Redesigning a minibinder against an Fe-S oxidoreductase

The binder, a helical protein of 86 residues, covered two helices and their adjoining loops on an Fe-S oxidoreductase from unclassified Sulfuricurvum. This surface mixed aromatic rings, small polar side chains and a run of acidic residues. All structures and outcomes here were computed, and none came from an assay.

Target sequence, possibly one domain of the protein: MQTVIPATATTPKITIDKSRNFFSFEGESFPEDVKAFFDPIMSPIESHLRSLNDSQVTFEFFLTYFNSASTKVFFNLFTLLEDVSEFNLINVDWKFHAEDDTAEEFGREFQEDLSNVNFNFVAI

Starting binder: SKKKISEEQYEEIYEIITERFKERLDIADELFKQKVLRVIKKFKDSDDEEEMLKKLEKLLERHEAHVERIIHKYEQDLEELEKLAQ

Predicted structure:
């Protein structure tokens, strides 16, 4: 069963499909209260991921803008992905508009020092 | 007027360019902070202090390079704006 949290003016569209181990973040992220928005979303994702063994997981990101507060949330998520990659195959599709050098660069900054998470950079 | 853009348009564009510059710096600083904390945490119980210091030095070099690229982009955007004002 798939859960979709629709995008708003300040928050991304979020797709959560635990049965297929697929998670997607799309759009812009600068919520007024980053913790209030993301905690109810990230906590169940973390619990799910930590329960997995020998599984394949795919995260998709297509972030056209995000602020520094959201950056911390995504950084913590990628750190979790590295942690669970010891027991699972973790794929991250980092999508960006071909002309958006800034979005690509931040994706590569997130990838830095994540040795077991498979990043795929997809120019659109 | 002889200018390609009005003074009001100039100020609006200048503000946008400057706010994007500040936002990019804030993101870069947050990434650097989090990467440093992650290295320190990984090496908290490690005997290999030399390897930790080597990783921290590399992070600093990368951060300085990242900030320089952000500054360069800001300078380029301002230069393009000045061309529109002439």
């Amino acid at each position: 069963m798939q859960t979709v949290i629709p995008a708003t003016a300040t928050t991304p569209k979020i797709t959560i499909d635990k049965s297929r181990n697929f998670f997607s973040f799309e759009g812009e992220s600068f919520p007024e209260d980053v913790k209030a928005f993301f905690d109810p979303i990230m906590s169940p994702i973390e619990s799910h991921l930590r329960s997995l063994n020998d599984s394949q997981v795919t995260f998709e990101f297509f972030l056209t803008y995000f602020n520094s507060a959201s950056t911390k949330v995504f950084f913590n998520l990628f750190t979790l992905l590295e942690d669970v990659s010891e027991f699972n195959l973790i794929n991250v599709d980092w999508k960006f508009h071909a002309e958006d050098d800034t979005a690509e660069e931040f994706g590569r900054e997130f990838q830095e020092d994540l040795s077991n998470v498979n990043f795929n950079f997809v120019a659109i | 007027s002889k200018k390609k853009i009005s003074e009001e348009q100039y100020e609006e564009i200048y503000e946008i360019i400057t706010e994007r510059f500040k936002e990019r710096l804030d993101i870069a600083d947050e990434l650097f902070k989090q990467k440093v904390l992650r290295v320190i945490k990984k090496f908290k119980d490690s005997d290999d202090e030399e390897e930790m210091l080597k990783k921290l030095e590399k992070l600093l070099e990368r951060h300085e390079a990242h900030v320089e690229r952000i500054i360069h982009k800001y300078e380029q955007d301002l230069e393009e704006l000045e061309k529109l004002a002439q």

Substitutions were made only in the binder, each time on the best design so far, called the incumbent.

Design 1 introduced R62A, and binding was expected to fall sharply relative to the starting binder. Arg62, on the binder's second helix, had formed salt bridges with target Glu112 and Asp113, whereas alanine only grazed Glu112. This acidic loop seemed to need a long, positively charged partner.

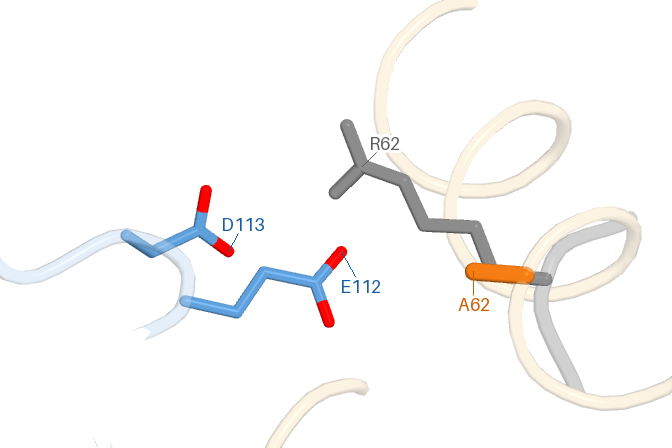
R62A beside target Glu112 and Asp113, with the old side chain gray, the new one orange and target residues blue. In every panel, a dashed line is a polar contact in that particular model; only those that persist from model to model count as bonds in the text.

For design 2, R24N/E30M, predicted binding improved. On the binder's first helix, Asn24 traded arginine's hydrogen bond to target Thr102 for packing on Phe106. Met30 kept glutamate's contacts with target Thr71 and Lys72 and added Ser68, plausibly because a flexible, uncharged chain settled more easily there. Neither substitution could be credited alone. This became the incumbent.

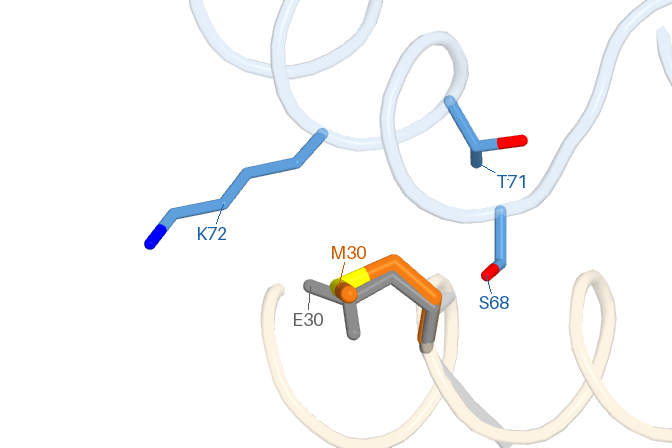
E30M with target Ser68, Thr71 and Lys72.

Carrying I27F, design 3 was probably a weaker binder than the incumbent. Ile27, on the first helix, had rested against target Phe66, Thr71 and Phe106. The ring also reached Glu109 and Phe110, but binder Asn24 and Leu31 lost their contacts with target Phe106, suggesting that it crowded its neighbours.

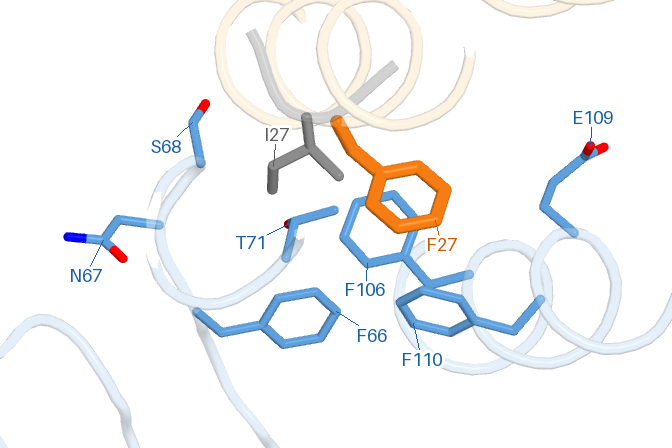
I27F among target Phe66, Thr71, Phe106, Glu109 and Phe110.

With E23H/K35F in design 4, binding was expected to drop steeply, and no reliable pose emerged. On the first helix, Glu23 had lain against target Tyr65 and Asn67 and hydrogen-bonded to the Ser68 backbone. Lys35 had packed on target Phe75, bonded to the Glu109 backbone and formed salt bridges with Glu109 and Glu112. Phenylalanine could not supply those polar bonds, a likely cost.

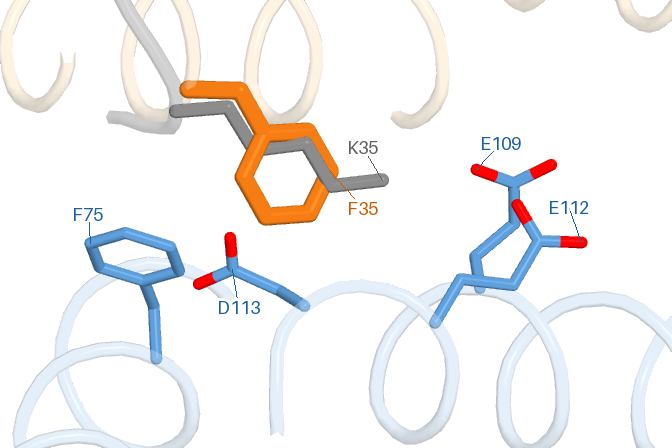
K35F with target Phe75, Glu109, Glu112 and Asp113.

For design 5, R38K/R69Y, binding probably deteriorated. Lys38, on the first helix, stayed on target Phe75 but exchanged arginine's hydrogen bond to Thr79 for salt bridges with Glu82 and Asp113. Tyr69, on the second, merely packed on target Glu105, where arginine had paired with Glu105 and Glu109. The new charge pairs apparently did not repay the losses.

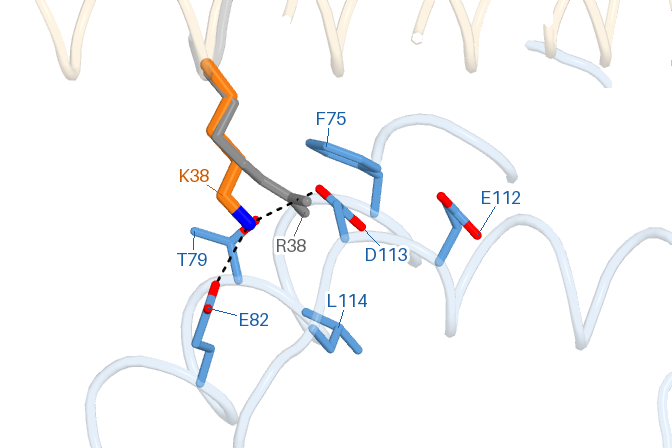
R38K with target Phe75, Thr79, Glu82 and Asp113.

Carrying K35E/R62K, design 6 was predicted to be a far weaker binder, and its placement was uncertain. Glu35 would put negative charge beside target Glu109 and Glu112, making repulsion a reasonable suspect. Lys62 kept arginine's charge but lacked its broad hydrogen-bonding group.

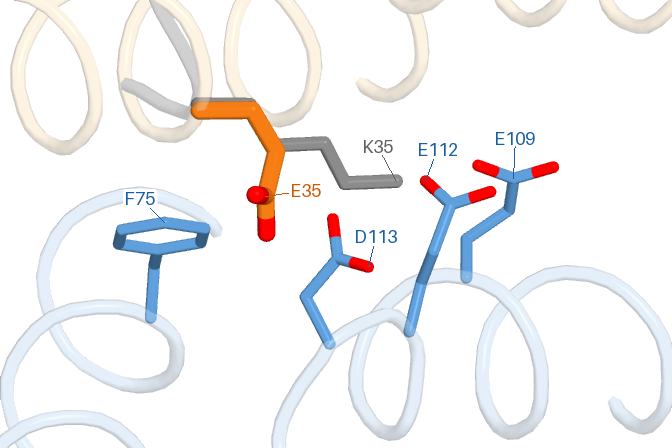
K35E, laid onto the earlier design's pose, with target Phe75, Glu109 and Glu112.

Once E23T/K35N was introduced in design 7, expected binding decreased greatly, again without a dependable pose. Threonine shortened the side chain facing the target's Tyr65 loop. Asparagine had neither lysine's reach nor its charge, so it was presumably a poor partner for target Glu109 and Glu112.

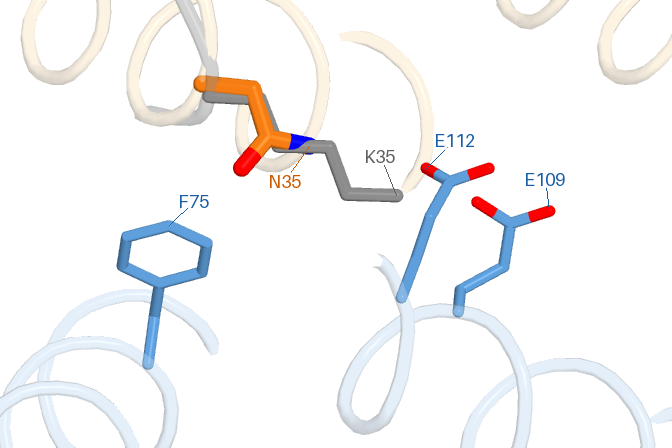
K35N, placed on the earlier design's pose, with target Phe75, Glu109 and Glu112.

For design 8, L59Q/R62Y, predicted binding worsened considerably. Leu59, on the second helix, had only brushed target Asp113, and glutamine did little more. Tyr62 still packed on target Glu112 but formed no salt bridges. Together with design 1, this suggested that bulk could not replace charge at position 62.

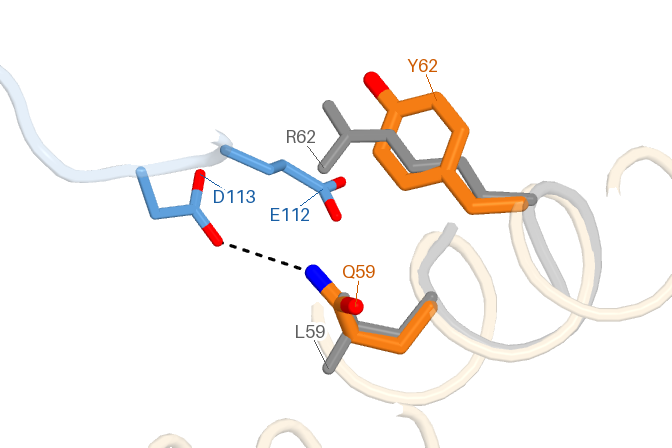
L59Q and R62Y beside target Glu112 and Asp113.

Carrying I27F/L31Q, design 9 was probably a much weaker binder, and it could not be placed reliably. Leu31, on the first helix, had packed against target Thr71, Phe106, Glu109 and Phe110. A polar amide in that largely hydrophobic patch may have compounded the cost already seen for I27F.

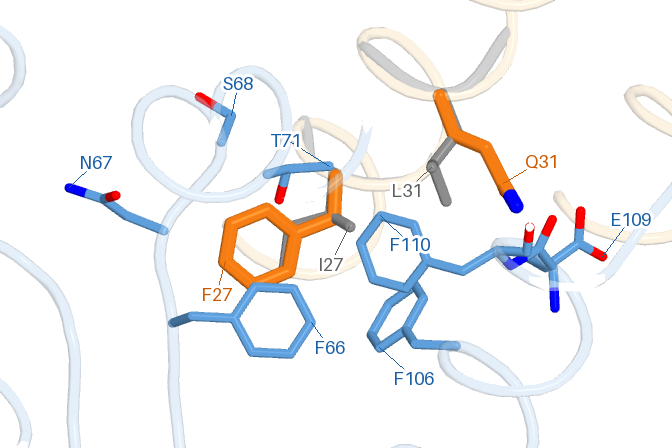
I27F and L31Q, overlaid on the earlier design's pose, with target Phe66, Thr71, Phe106 and Phe110.

With L59H/H66L in design 10, binding was expected to increase. His59 hydrogen-bonded to target Glu112 and Asp113, which leucine could not do. Leu66, also on the second helix, gave up histidine's contact with target Glu105 but offered a nonpolar surface to Phe106 and Glu109. Binder Lys58 gained a salt bridge to target Asp113, while Arg62 shifted from that residue to Glu109. Either substitution could have helped, and both joined R24N/E30M in the incumbent.

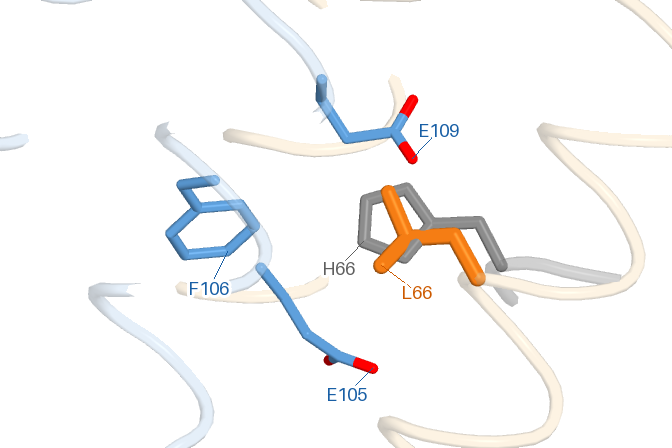
H66L with target Glu105, Phe106 and Glu109.

For design 11, I27S/K35N, binding probably declined severely, and no trustworthy pose was found. Serine removed most of the hydrophobic side chain facing target Phe66 and Phe106, while asparagine again took away the charge facing Glu109 and Glu112. Their separate costs were unknown.

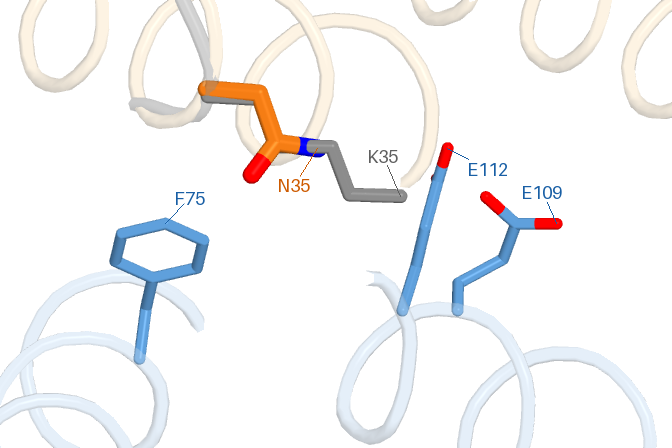
K35N, set on the earlier design's pose, near target Phe75, Glu109 and Glu112.

Carrying D26T, design 12 was predicted to bind far more weakly. Asp26, on the first helix, had scarcely met target Ser68, and threonine packed against it. Elsewhere, binder Arg20 gained a salt bridge with target Glu28, while Lys35 left Phe75 and Lys58 lost Asp113. These contacts did not readily explain so large a drop.

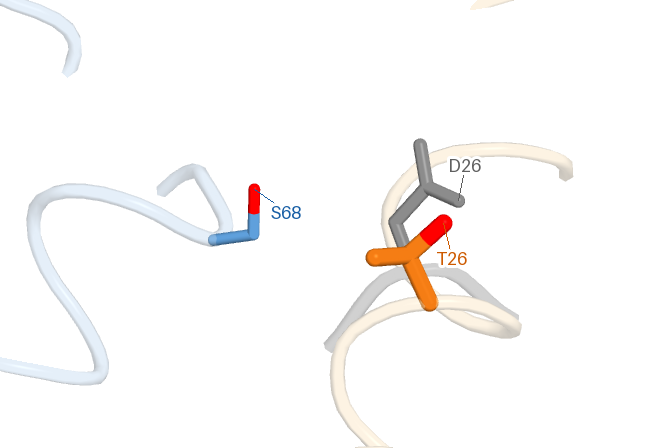
D26T beside target Ser68.

Once D26Y/R38D was made in design 13, expected binding decreased. Tyr26 packed on target Ser68. Asp38 held no lasting contact, whereas arginine had lain on target Phe75 and bonded to Thr79 and the Glu112 backbone. A short acid seemed ill suited to that gap, although the change at 26 may also have contributed.

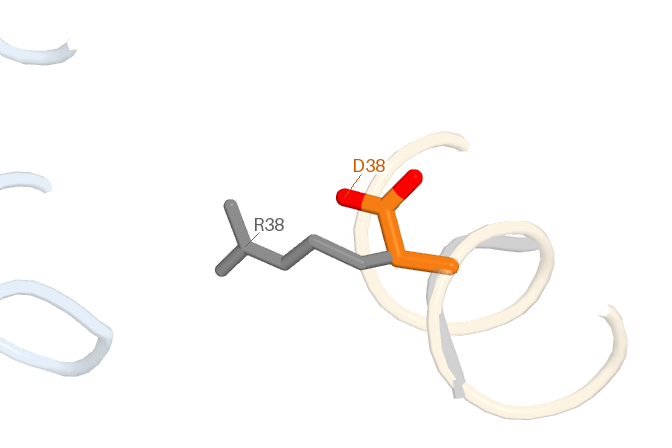
R38D, with the old binder laid onto the new pose and no target residue close enough to draw.

For design 14, Q34D, binding probably weakened. Gln34, on the first helix, had packed on target Lys72 and Phe75. Aspartate stayed on Phe75 and formed a salt bridge with Lys72, but binder Met30 lost target Ser68 and Thr71. The charge pair may not have covered the lost packing and the cost of stripping water from an acid.

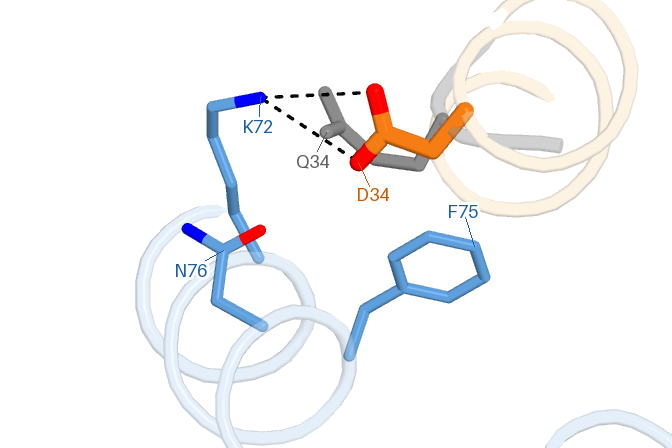
Q34D with target Lys72, Phe75 and Asn76.

Carrying I27M/L31F, design 15 was probably a much weaker binder. Met27 left target Thr71 and reached Asn67 and Ser68, while Phe31 added Phe75 and Phe106 to leucine's contacts. Binder Lys35 and Arg38 both came off target Phe75, so the larger ring may have displaced useful packing.

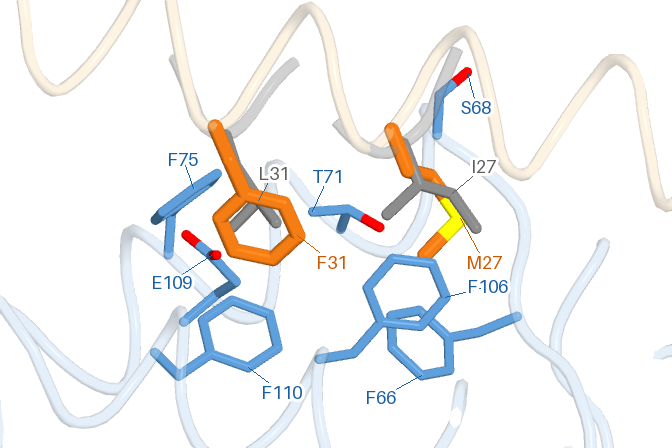
I27M and L31F among target Phe66, Thr71, Phe75, Phe106 and Phe110.

With E23N in design 16, binding was expected to rise. In the incumbent, Glu23 now only skimmed target Tyr65, Asn67 and Ser68. Asparagine packed on Tyr65 and hydrogen-bonded to it and to the Phe66 backbone. A short amide, able to donate as well as accept hydrogen bonds, appeared to suit this loop. The substitution was carried forward.

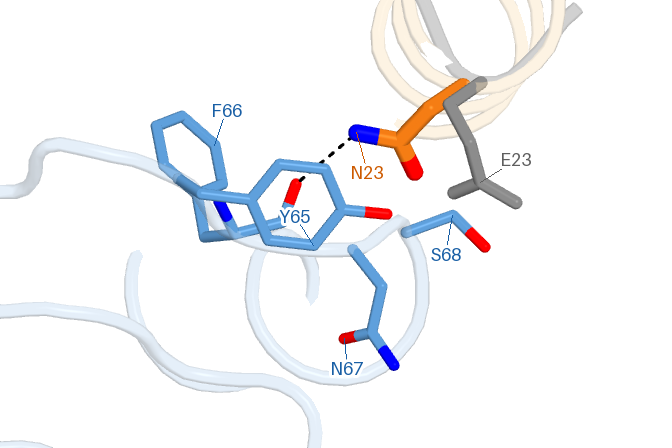
E23N with target Tyr65, Phe66, Asn67 and Ser68.

For design 17, I27V/Q34L, predicted binding was about unchanged. Val27 kept target Phe66 and Phe106 and added Asn67, and Leu34 covered Lys72 and Phe75 as glutamine had. Similar packing seemed to give a similar result, and the incumbent stayed.

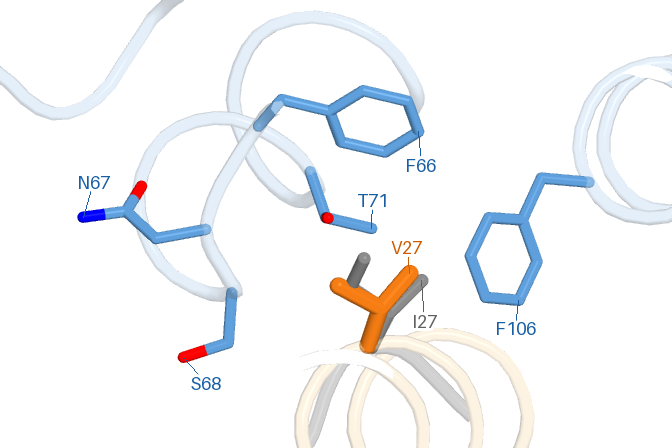
I27V with target Phe66, Asn67 and Phe106.

Carrying I27V/K58H, design 18 probably bound about as well as the incumbent. Val27 again held target Phe66 and Phe106, and also met Asn67 and Thr71. His58, on the second helix, replaced lysine's salt bridges to target Glu112 and Asp113 with a hydrogen bond to Glu112, hinting that this charge was dispensable. Neither substitution was retained.

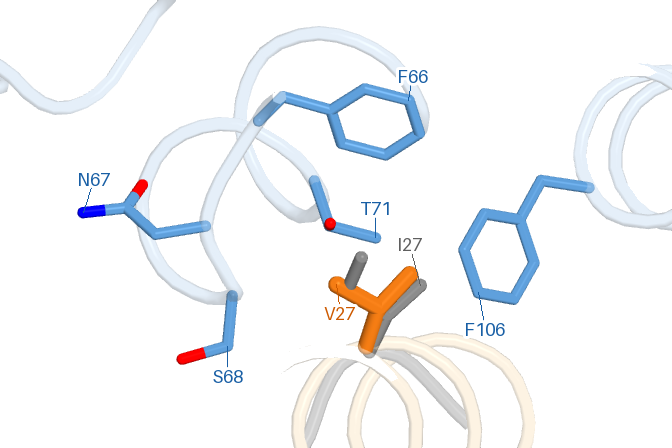
I27V with target Phe66, Asn67, Thr71 and Phe106.

Design 16 was the best overall. It carried E23N/R24N/E30M/L59H/H66L, had a confidently modelled interface and was predicted to bind far better than the starting binder.

Final binder: SKKKISEEQYEEIYEIITERFKNNLDIADMLFKQKVLRVIKKFKDSDDEEEMLKKLEKHLERHEALVERIIHKYEQDLEELEKLAQ

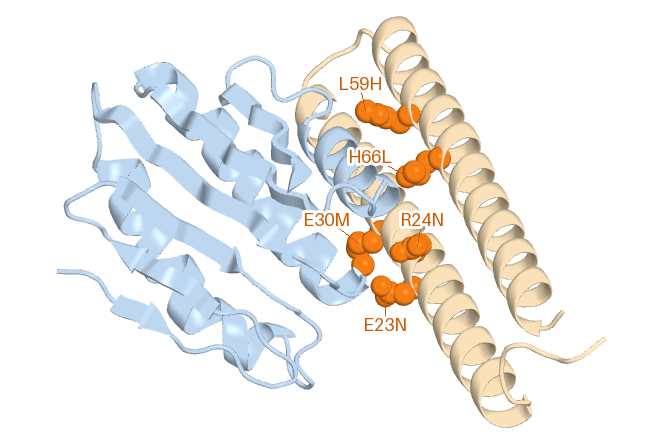
The final complex, with the target pale blue, the binder pale orange and side chains that differ from the start as orange spheres.

Against this target, the predictions favored moderately sized nonpolar side chains over the aromatic patch of Phe66, Phe106 and Phe110: isoleucine or valine at binder position 27 and leucine at 31 and 66, with methionine at 30 beside target Thr71. Toward the acidic stretch from target Glu105 to Asp113, they favored long, positive side chains, most clearly Arg62 and probably Lys35, Arg38 and Arg69, supported by hydrogen bonds from His59. They also favored Asn23 at the target's Tyr65 loop and an uncharged residue at 34 over target Phe75. Only Asn23 was an isolated gain, since Asn24, Met30, His59 and Leu66 arrived in pairs. The predictions argued against rings or polar groups at 27 and 31, acids at 34, 35 and 38, loss of positive charge at 35 or 62, and replacing Asp26, even though it hardly met the target.